The target is a bacterial DUF1330 domain-containing protein.

Target sequence: MLTKRLTLIAALYLHAGREAEFAKFETAAAEIMGRYGGTIERRIGVAPGSGENLPYEVHILSFPDERSFQGYRTDPDLEALGDLRALAIRETVLWLGTELPAYGS

Starting nanobody, numbered sequentially along the chain: EVQLQASGGGLVQPGGSLRLSCAASGITVSIFSTSWYRQAPGKQREVVATIFSDGSTDYQDSVEGRFTISRDMAKNTVYLQMNSLKPEDTAVYFCNAFVYSGRLRDYWGQGTQVTVSS

The predicted pose of the binder on its target:
């Protein structure tokens, strides 16, 4: 029996000039995410100048289930990165979603 | 707007039972995990039990086998059945939901006092 994966959409807004700190945080966070079966399915850079008040990146994330996501969110190593995260990321907006089949599937 | 309404506390003798209720509005209890926390005088607030979106549960070691978290989706309510109560269970109990749609927010119900004494 297959368990549906939890899908999340994250819009990540950065503090000005903190792209390097963001990359450092996300590299470490992705490793921690992997311990819980989480993955960044799509990582989309938002084109600068394509609008106002844009996120820096949009991620499509998946985890096996909510328990796995909550484990990641509360992981002590992730918590230890909190100052780096706050330095780099101004705001995160998340949406809970479901991956749908392609049209014509 | 998300609101959590906790109730069901009271005074009970050791070995007794209570059922706490957390009625939710503005969220559906099966979408986000719901937890019960407690805070005894002079102690940090601690998680007691969690029910996840898929219905699975986790318990603090000290309450496992005595407490049961459950939900009624028709009433949008989460329960904590507390059996074999001990004086060490005396605390203010709070329900919590972590909502991760839009801005990340913890929502807390008001506390309900549970007192276990002879």
């Amino acid at each position: 029996m297959l368990t549906k994966r939890l899908t999340l959409i994250a819009a990540l807004y950065l503090h000005a000039g903190r792209e390097a700190e963001f990359a450092k945080f996300e590299t470490a966070a992705a490793e921690i995410m992997g311990r819980y079966g989480g993955t960044i399915e799509r990582r989309i850079g938002v084109a600068p100048g394509s609008g106002e008040n844009l996120p820096y990146e949009v991620h499509i994330l998946s985890f096996p289930d909510e328990r796995s996501f909550q484990g990641y969110r509360t992981d002590p190593d992730l918590e230890a990165l909190g100052d780096l995260r706050a330095l780099a990321i101004r705001e995160t907006v998340l949406w809970l979603g479901t991956e749908l089949p392609a049209y014509g599937s | 707007e998300v609101q959590l309404q906790a109730s069901g506390g009271g005074l009970v003798q050791p070995g007794g039972s209570l059922r706490l209720s957390c009625a939710a509005s503005g969220i559906t209890v099966s979408i986000f995990s719901t937890s019960w926390y407690r805070q005894a005088p002079g102690k940090q607030r601690e998680v007691v039990a969690t029910i996840f979106s898929d219905g699975s549960t986790d318990y603090q070691d000290s309450v496992e086998g005595r407490f049961t978290i459950s939900r009624d989706m028709a009433k949008n309510t989460v329960y904590l059945q507390m059996n074999s109560l001990k004086p060490e269970d005396t605390a203010v109990y709070f329900c919590n939901a972590f909502v991760y749609s839009g801005r990340l927010r913890d929502y807390w119900g008001q506390g309900t006092q549970v007192t276990v004494s002879s």

All structures and binding effects here are predictions from computer-built interfaces, not measurements.

## Round 1

Problem: How does Phe32Arg + Phe98Ile + Leu104Val compare with the starting binder?

Solution: It ranks far better and becomes the incumbent, with a shifted pose. In CDR1, Phe32 only grazes the target's helical Glu66, whereas Arg32 packs against it and forms a salt bridge. In CDR3, Ile98 keeps the packing on target Arg73. Val104 extends its predecessor's contact with target Leu94 to Trp95 and Leu96, and pairs backbone to backbone with Leu94. Binder Ser33 loses its hydrogen bonds, but the framework gains contacts. Charge and strand pairing plausibly both contribute.

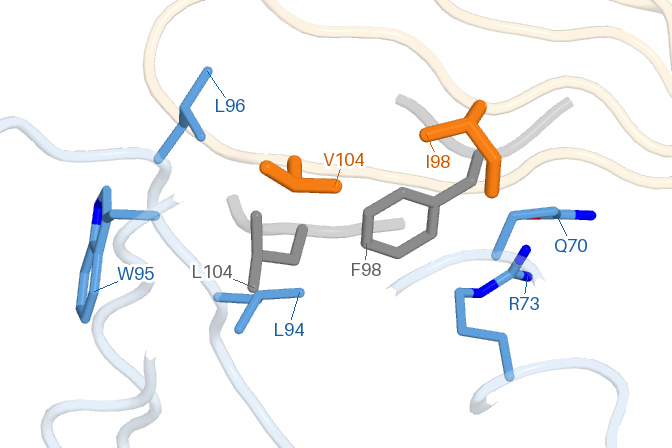
Leu104Val and Phe98Ile near target Arg73 and Leu94 to Leu96, with the old binder overlaid on the new pose, old side chains gray, new ones orange and target residues blue. These views use one predicted model apiece and draw its polar contacts as dashes; the text goes by what most predictions agree on, which may be fewer bonds.

## Round 2

Problem: What does Ser33Asp + Thr50Leu + Ile98Gly do to the incumbent?

Solution: The variant ranks far worse. Asp33 brings a negative charge close to target Glu66, Leu50 loses threonine's packing on target Gln70, and Gly98 has no side chain to rest on target Arg73. The pose moves and the binder's Arg32 salt bridge disappears. Repulsion and lost packing are both likely costs.

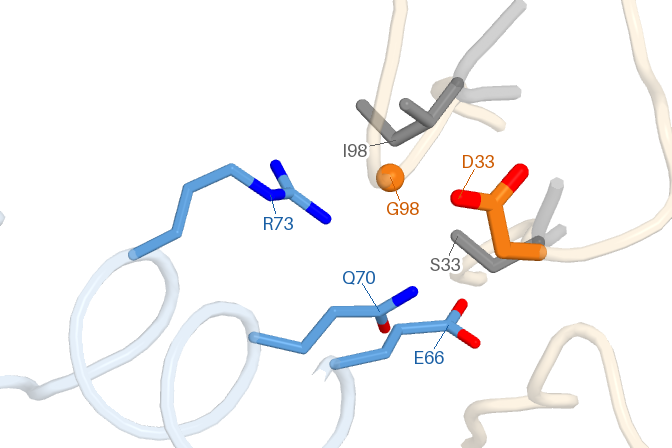
Ile98Gly and Ser33Asp with target Glu66, Gln70 and Arg73.

## Round 3

Problem: Is Ser56Arg + Tyr100Ser expected to help or hurt?

Solution: It is expected to hurt badly, and the model cannot place the binder reliably. In the incumbent, CDR2's Ser56 hydrogen-bonds to target Arg67, and CDR3's Tyr100 lies against target Leu96. Arginine at 56 may repel Arg67, while serine at 100 offers little surface to a hydrophobic partner.

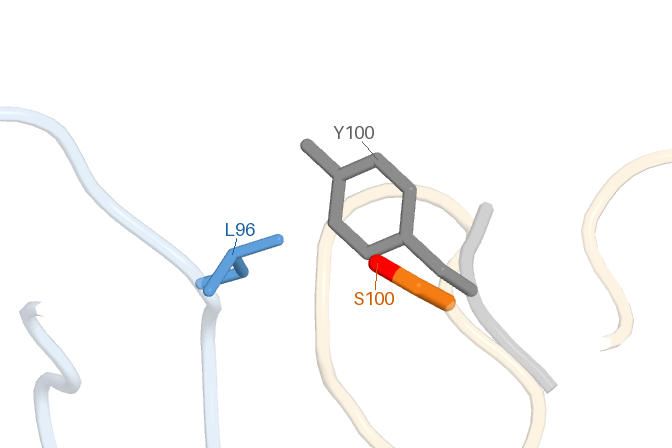
Tyr100Ser beside target Leu96, overlaid on the incumbent's pose.

## Round 4

Problem: How does Arg32Lys + Asp106Ser fare?

Solution: It ranks far worse, with no dependable pose. The incumbent's Arg32 and Asp106 form salt bridges with target Glu66 and Arg73, respectively. Lysine keeps the charge but lacks arginine's broad hydrogen-bonding group, and serine removes the charge at 106 altogether. Either could be responsible.

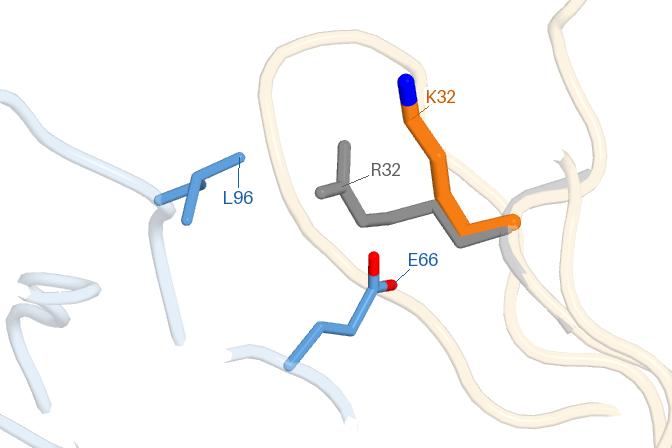
Arg32Lys with target Glu66 and Leu96, overlaid on the incumbent's pose.

## Round 5

Problem: Where does Arg32Gly + Arg103Pro rank?

Solution: It ranks worse than the incumbent. Gly32 hardly reaches target Glu66. In CDR3, Pro103 packs against target Trp95 but gives up arginine's salt bridge to Glu91 and its packing on Val93. Binder Phe52 and Ser53 pick up contacts with Glu66, apparently too little to offset the lost charge pairs, which include framework Arg45 with target Glu79.

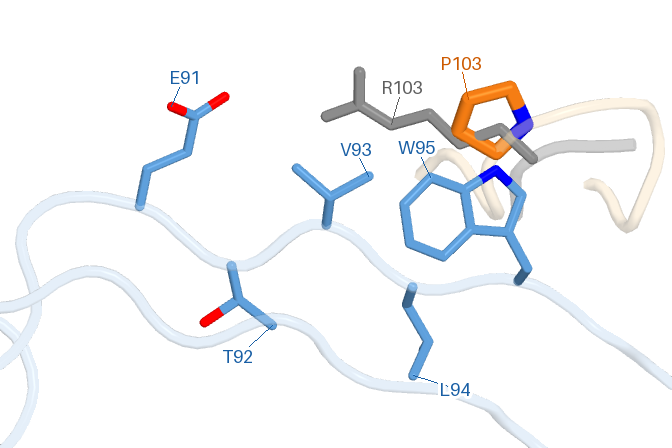
Arg103Pro along target residues Glu91 to Trp95.

## Round 6

Problem: What is the effect of Thr50Ser + Thr57Ile?

Solution: The ranking is essentially unchanged, so the incumbent stays. Ser50 hydrogen-bonds to target Gln70 where threonine packs against it. Position 57 goes from brushing target Arg67 to having no consistent contact. Binder Arg32 loses its hold on target Glu66 while Phe52 and Ser53 engage that residue, so the exchanges may cancel.

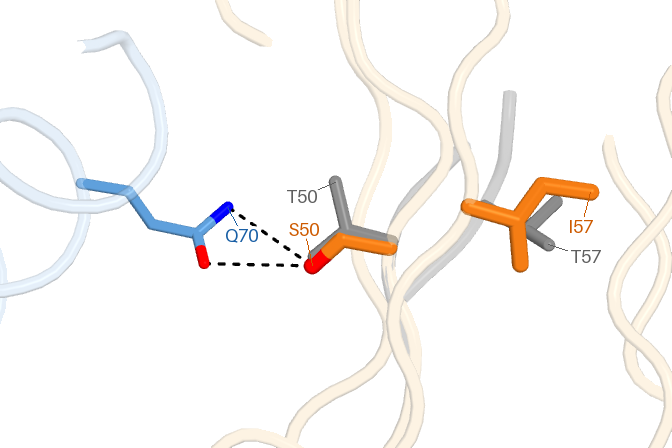
Thr50Ser and Thr57Ile with target Gln70, the old binder overlaid on the new pose.

## Round 7

Problem: How does Phe52Met + Tyr100Phe + Val104Gln compare?

Solution: It ranks far worse, and its placement is uncertain. Methionine removes the CDR2 ring that rests on target Arg67 and Gln70. Phe100 keeps a ring for target Leu96 but drops the hydroxyl. Glutamine puts a polar group where Val104 meets target Leu94, Trp95 and Leu96, probably a poor match for that hydrophobic strand.

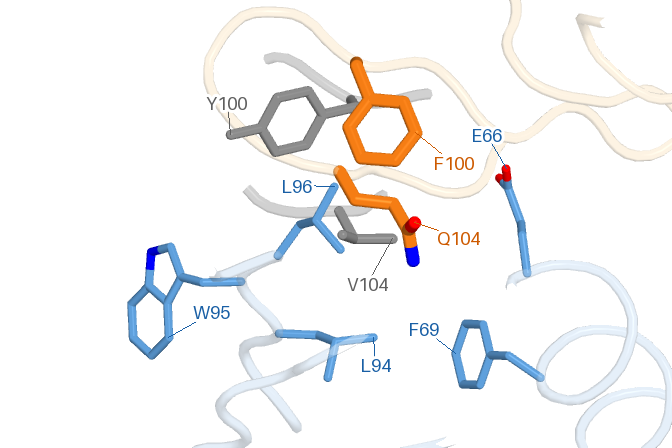
Val104Gln and Tyr100Phe near target Leu94 to Leu96, overlaid on the incumbent's pose.

## Round 8

Problem: What should be expected from Arg32Ile + Asp58Lys?

Solution: The pair is expected to hurt substantially. Ile32 packs on target Glu66 and Gln70 but cannot form a salt bridge. In CDR2, Lys58 loses aspartate's packing and salt bridge with target Arg67, only skimming the target elsewhere. Nearby binder contacts with Gln70 and Thr74 also go. New packing seems unable to make up for the missing charge pairs.

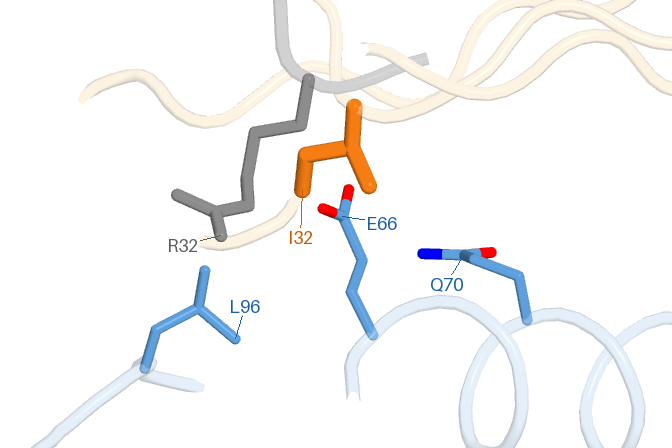
Arg32Ile with target Glu66, Gln70 and Leu96.

## Round 9

Problem: Does Ser33Gln + Arg103Ala rank better or worse?

Solution: It ranks worse. The longer Gln33 packs against and hydrogen-bonds to target Gln70, which serine scarcely reaches. Ala103, however, loses the salt bridge to target Glu91 and the packing on Val93. As in round 5, binder Arg45 also loses target Glu79. These losses probably outweigh the gain.

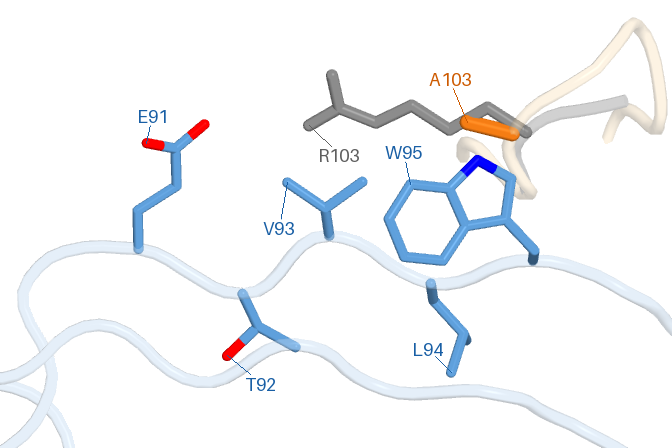
Arg103Ala along target residues Glu91 to Trp95.

## Round 10

Problem: How does the incumbent respond to Ser33Asp + Ile98Leu + Gly102Met?

Solution: These replacements are expected to hurt. Leu98 adds packing on target Phe69 while keeping Arg73, and Met102 turns a glancing contact into a backbone hydrogen bond with target Trp95. Yet Asp33 again sits near the like-charged target Glu66, and binder Arg32 stops packing there. The aspartate is the likeliest culprit, though it is never tested alone.

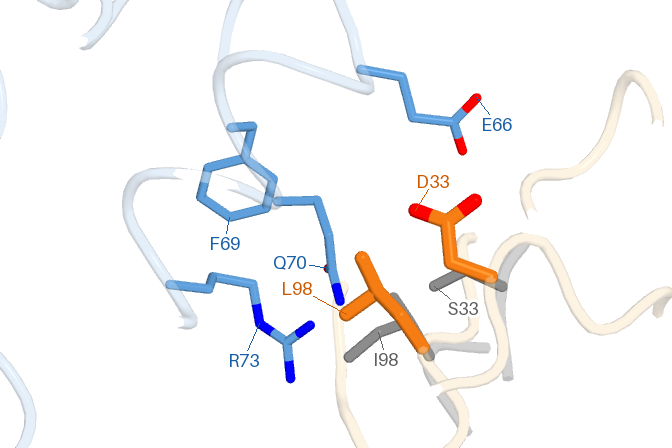
Ile98Leu and Ser33Asp with target Glu66, Phe69, Gln70 and Arg73.

## Round 11

Problem: What follows from Phe52Ser + Asp58Thr?

Solution: The design ranks far worse and yields no trustworthy pose. Both original side chains engage target Arg67: Phe52 packs on it and on Gln70, and Asp58 pairs with its charge. Small neutral side chains presumably leave this part of the helix with little to hold.

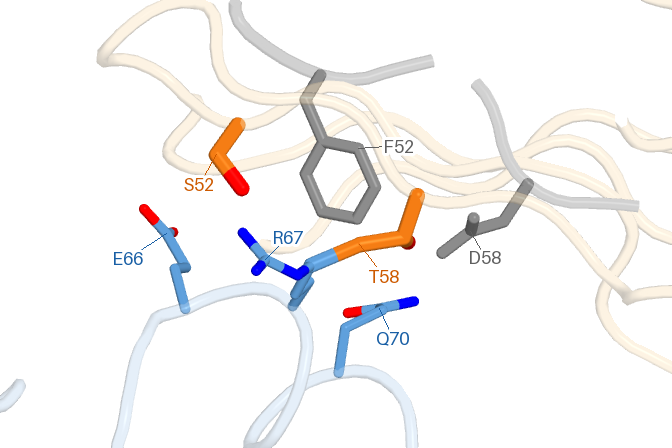
Phe52Ser and Asp58Thr with target Glu66, Arg67 and Gln70.

## Round 12

Problem: How does Phe52Trp + Asp58Glu rank?

Solution: Far worse than the incumbent. Trp52 retains the packing on target Arg67 and Gln70 and adds Glu66, while Glu58 preserves the salt bridge to Arg67. These contacts do not explain the result. The larger side chains may disturb the fit elsewhere, since binder Gln44 loses target Pro76 and Glu79, and binder Thr50 loses Gln70.

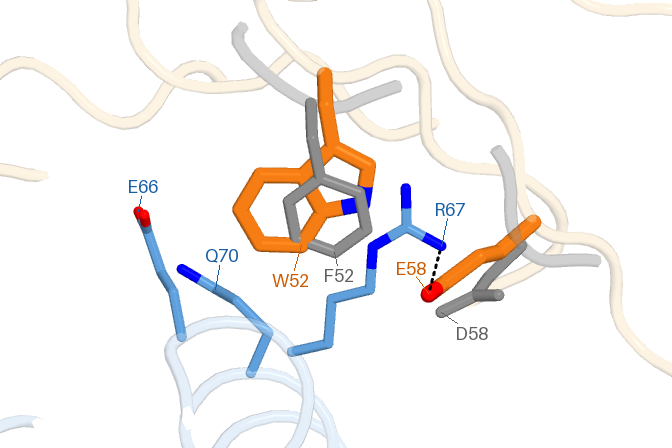
Phe52Trp and Asp58Glu with target Glu66, Arg67 and Gln70.

## Round 13

Problem: What is the effect of Ile98Ser + Val104Phe?

Solution: It is expected to help, and this variant becomes the incumbent. Ser98 gives up most of isoleucine's contact with target Arg73. Phe104 keeps the backbone pairing with target Leu94 and packs on Leu94 and Leu96, trading Trp95 for Leu8. Binder Tyr100 and Arg103 gain hydrogen bonds to the target backbone at Leu96 and Thr92, respectively. The ring probably suits this leucine patch and seats CDR3 along the strand.

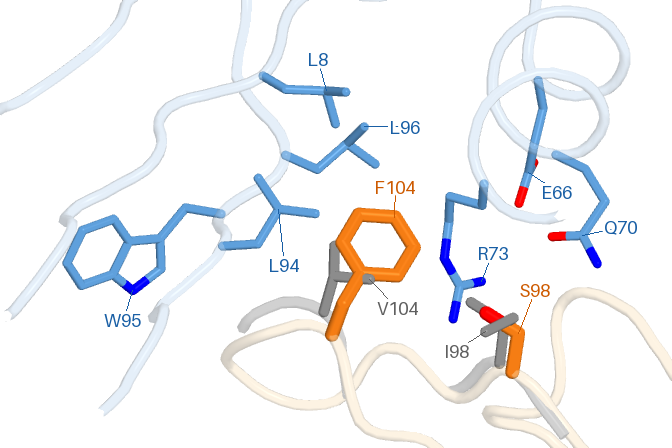
Val104Phe and Ile98Ser with target Leu8, Arg73, Leu94 and Leu96.

## Round 14

Problem: How does Arg32Ala + Thr50Gly + Arg103Asn fare against the incumbent?

Solution: It ranks far worse, without a reliable pose. Thr50 now has only marginal contact with target Gln70, so the arginines are the more likely loss. Neutral replacements cannot form their salt bridges to target Glu66 and Glu91, and asparagine may be too short to copy Arg103's contacts with target Thr92 and Val93.

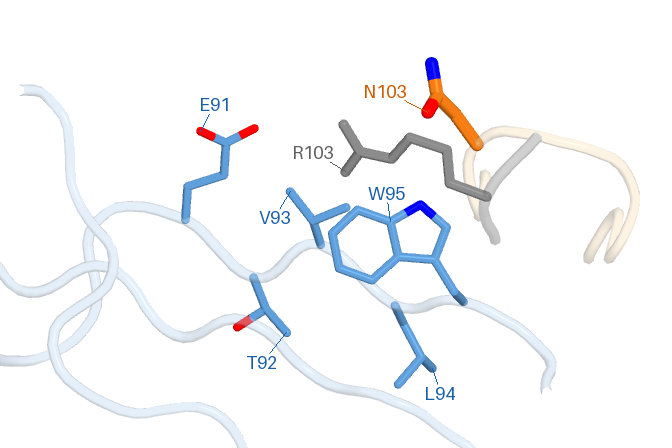
Arg103Asn along target Glu91 to Trp95, overlaid on the incumbent's pose.

## Round 15

Problem: Is Phe52Met + Ser56Lys expected to help or hurt?

Solution: It is expected to hurt considerably. Phe52 covers target Glu66, Arg67 and Gln70, but Met52 keeps only Glu66. Ser56 lightly touches Arg67, whereas Lys56 finds no stable partner, and the binder shifts position. The flexible methionine seems a poor substitute for a flat ring, and lysine may be repelled by Arg67.

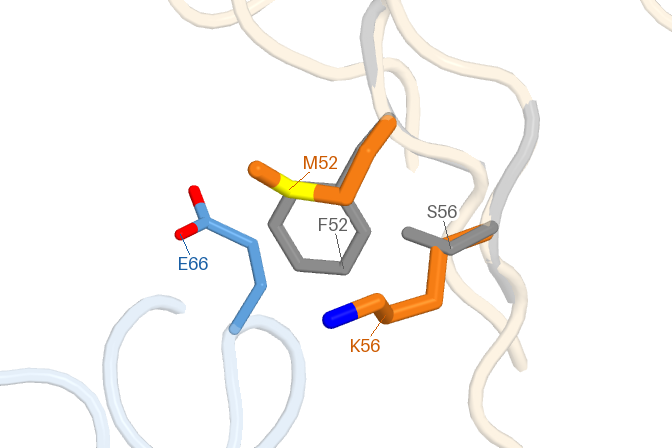
Phe52Met and Ser56Lys with target Glu66, the old binder overlaid on the new pose.

## Round 16

Problem: Where does Ser98Phe + Ser101Ala rank?

Solution: It ranks better and takes over as the incumbent. Ser98 only grazes target Arg73, while the restored Phe98 packs against Phe69, Gln70 and Arg73. The binder's hydrogen bond to Gln70 passes from Ser35 to Ser33. Position 101 makes no lasting contact as either residue, so the ring's broad cover of the helix is the likelier source of the gain.

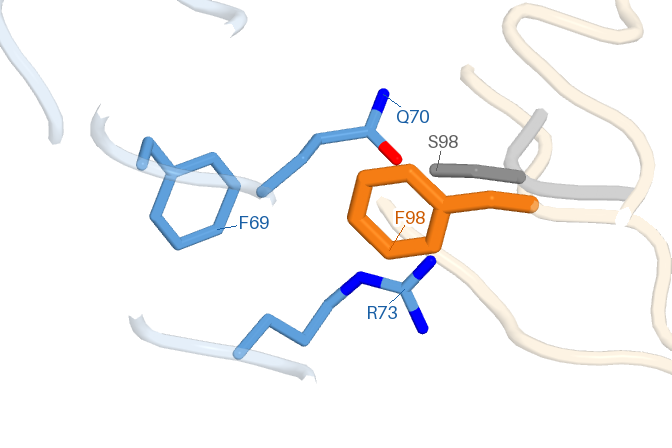
Ser98Phe with target Phe69, Gln70 and Arg73.

## Round 17

Problem: What does Arg32Met + Tyr100Trp + Asp106Asn do?

Solution: The combination ranks far worse. Met32 and Asn106 lose the salt bridges to target Glu66 and Arg73, respectively. Trp100 still packs on target Trp95 and Leu96 but lacks tyrosine's hydrogen bond to the Leu96 backbone. Binder Asn96 gains a hydrogen bond to Arg73, apparently small compensation. Similar shapes seem insufficient without the polar partners.

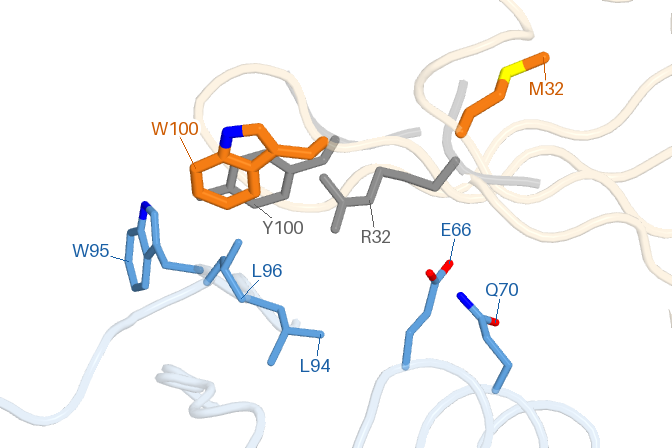
Tyr100Trp and Arg32Met with target Glu66, Trp95 and Leu96.

## Round 18

Problem: How does Arg32Tyr + Phe98Glu compare with the incumbent?

Solution: It ranks far worse, and the model settles on no convincing pose. Tyr32 lacks the charge that pairs with target Glu66. Glu98 could in principle pair with target Arg73, but it replaces a ring that also covers Phe69 and Gln70, and burying a charge there may be costly.

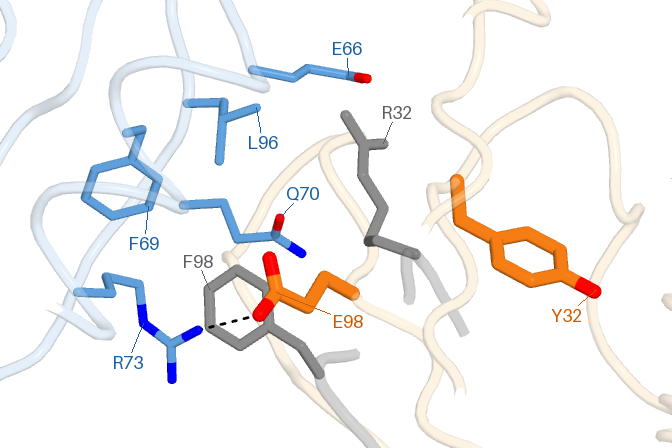
Phe98Glu and Arg32Tyr with target Glu66, Phe69, Gln70 and Arg73, overlaid on the incumbent's pose.

## The final design

The best design overall comes from round 16. It ranks far better than the start, has a confidently predicted interface, and carries Phe32Arg + Ser101Ala + Leu104Phe, with position 98 back at phenylalanine.

Final sequence: EVQLQASGGGLVQPGGSLRLSCAASGITVSIRSTSWYRQAPGKQREVVATIFSDGSTDYQDSVEGRFTISRDMAKNTVYLQMNSLKPEDTAVYFCNAFVYAGRFRDYWGQGTQVTVSS

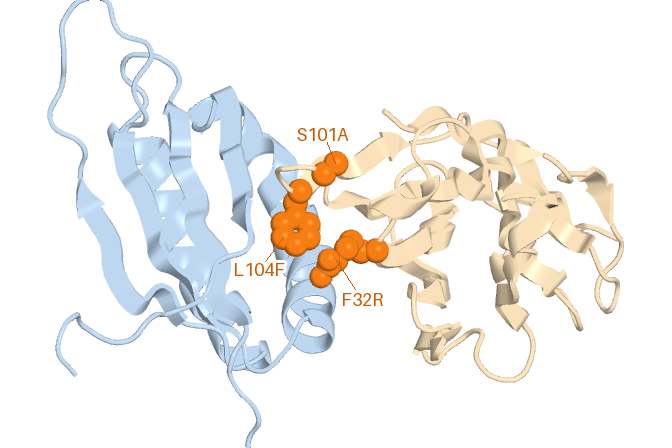
The whole final complex, with the target pale blue, the binder pale orange and side chains that differ from the start as orange spheres.

## What this target wants

Because replacements always come in groups, individual preferences are inferences. The predictions favor complementary charges: binder Arg32 for target Glu66, Asp58 for Arg67, Arg103 for Glu91 and Asp106 for Arg73. Framework Arg45 also pairs with target Glu79.

They also favor well-fitted aromatic rings. Binder Phe52 and Phe98 cover the target's helical face from Arg67 to Arg73. On the strands, binder Phe104 meets target Leu8, Leu94 and Leu96 and pairs with the Leu94 backbone, while binder Tyr100 combines packing with a hydrogen bond to Leu96.

The predictions argue against an acid at binder position 33 near target Glu66, positive charges at 56 or 58 near target Arg67, and giving up the charge pairs or those rings. Even conservative replacements, such as Arg32Lys or Phe52Trp + Asp58Glu, appear in designs that rank far worse.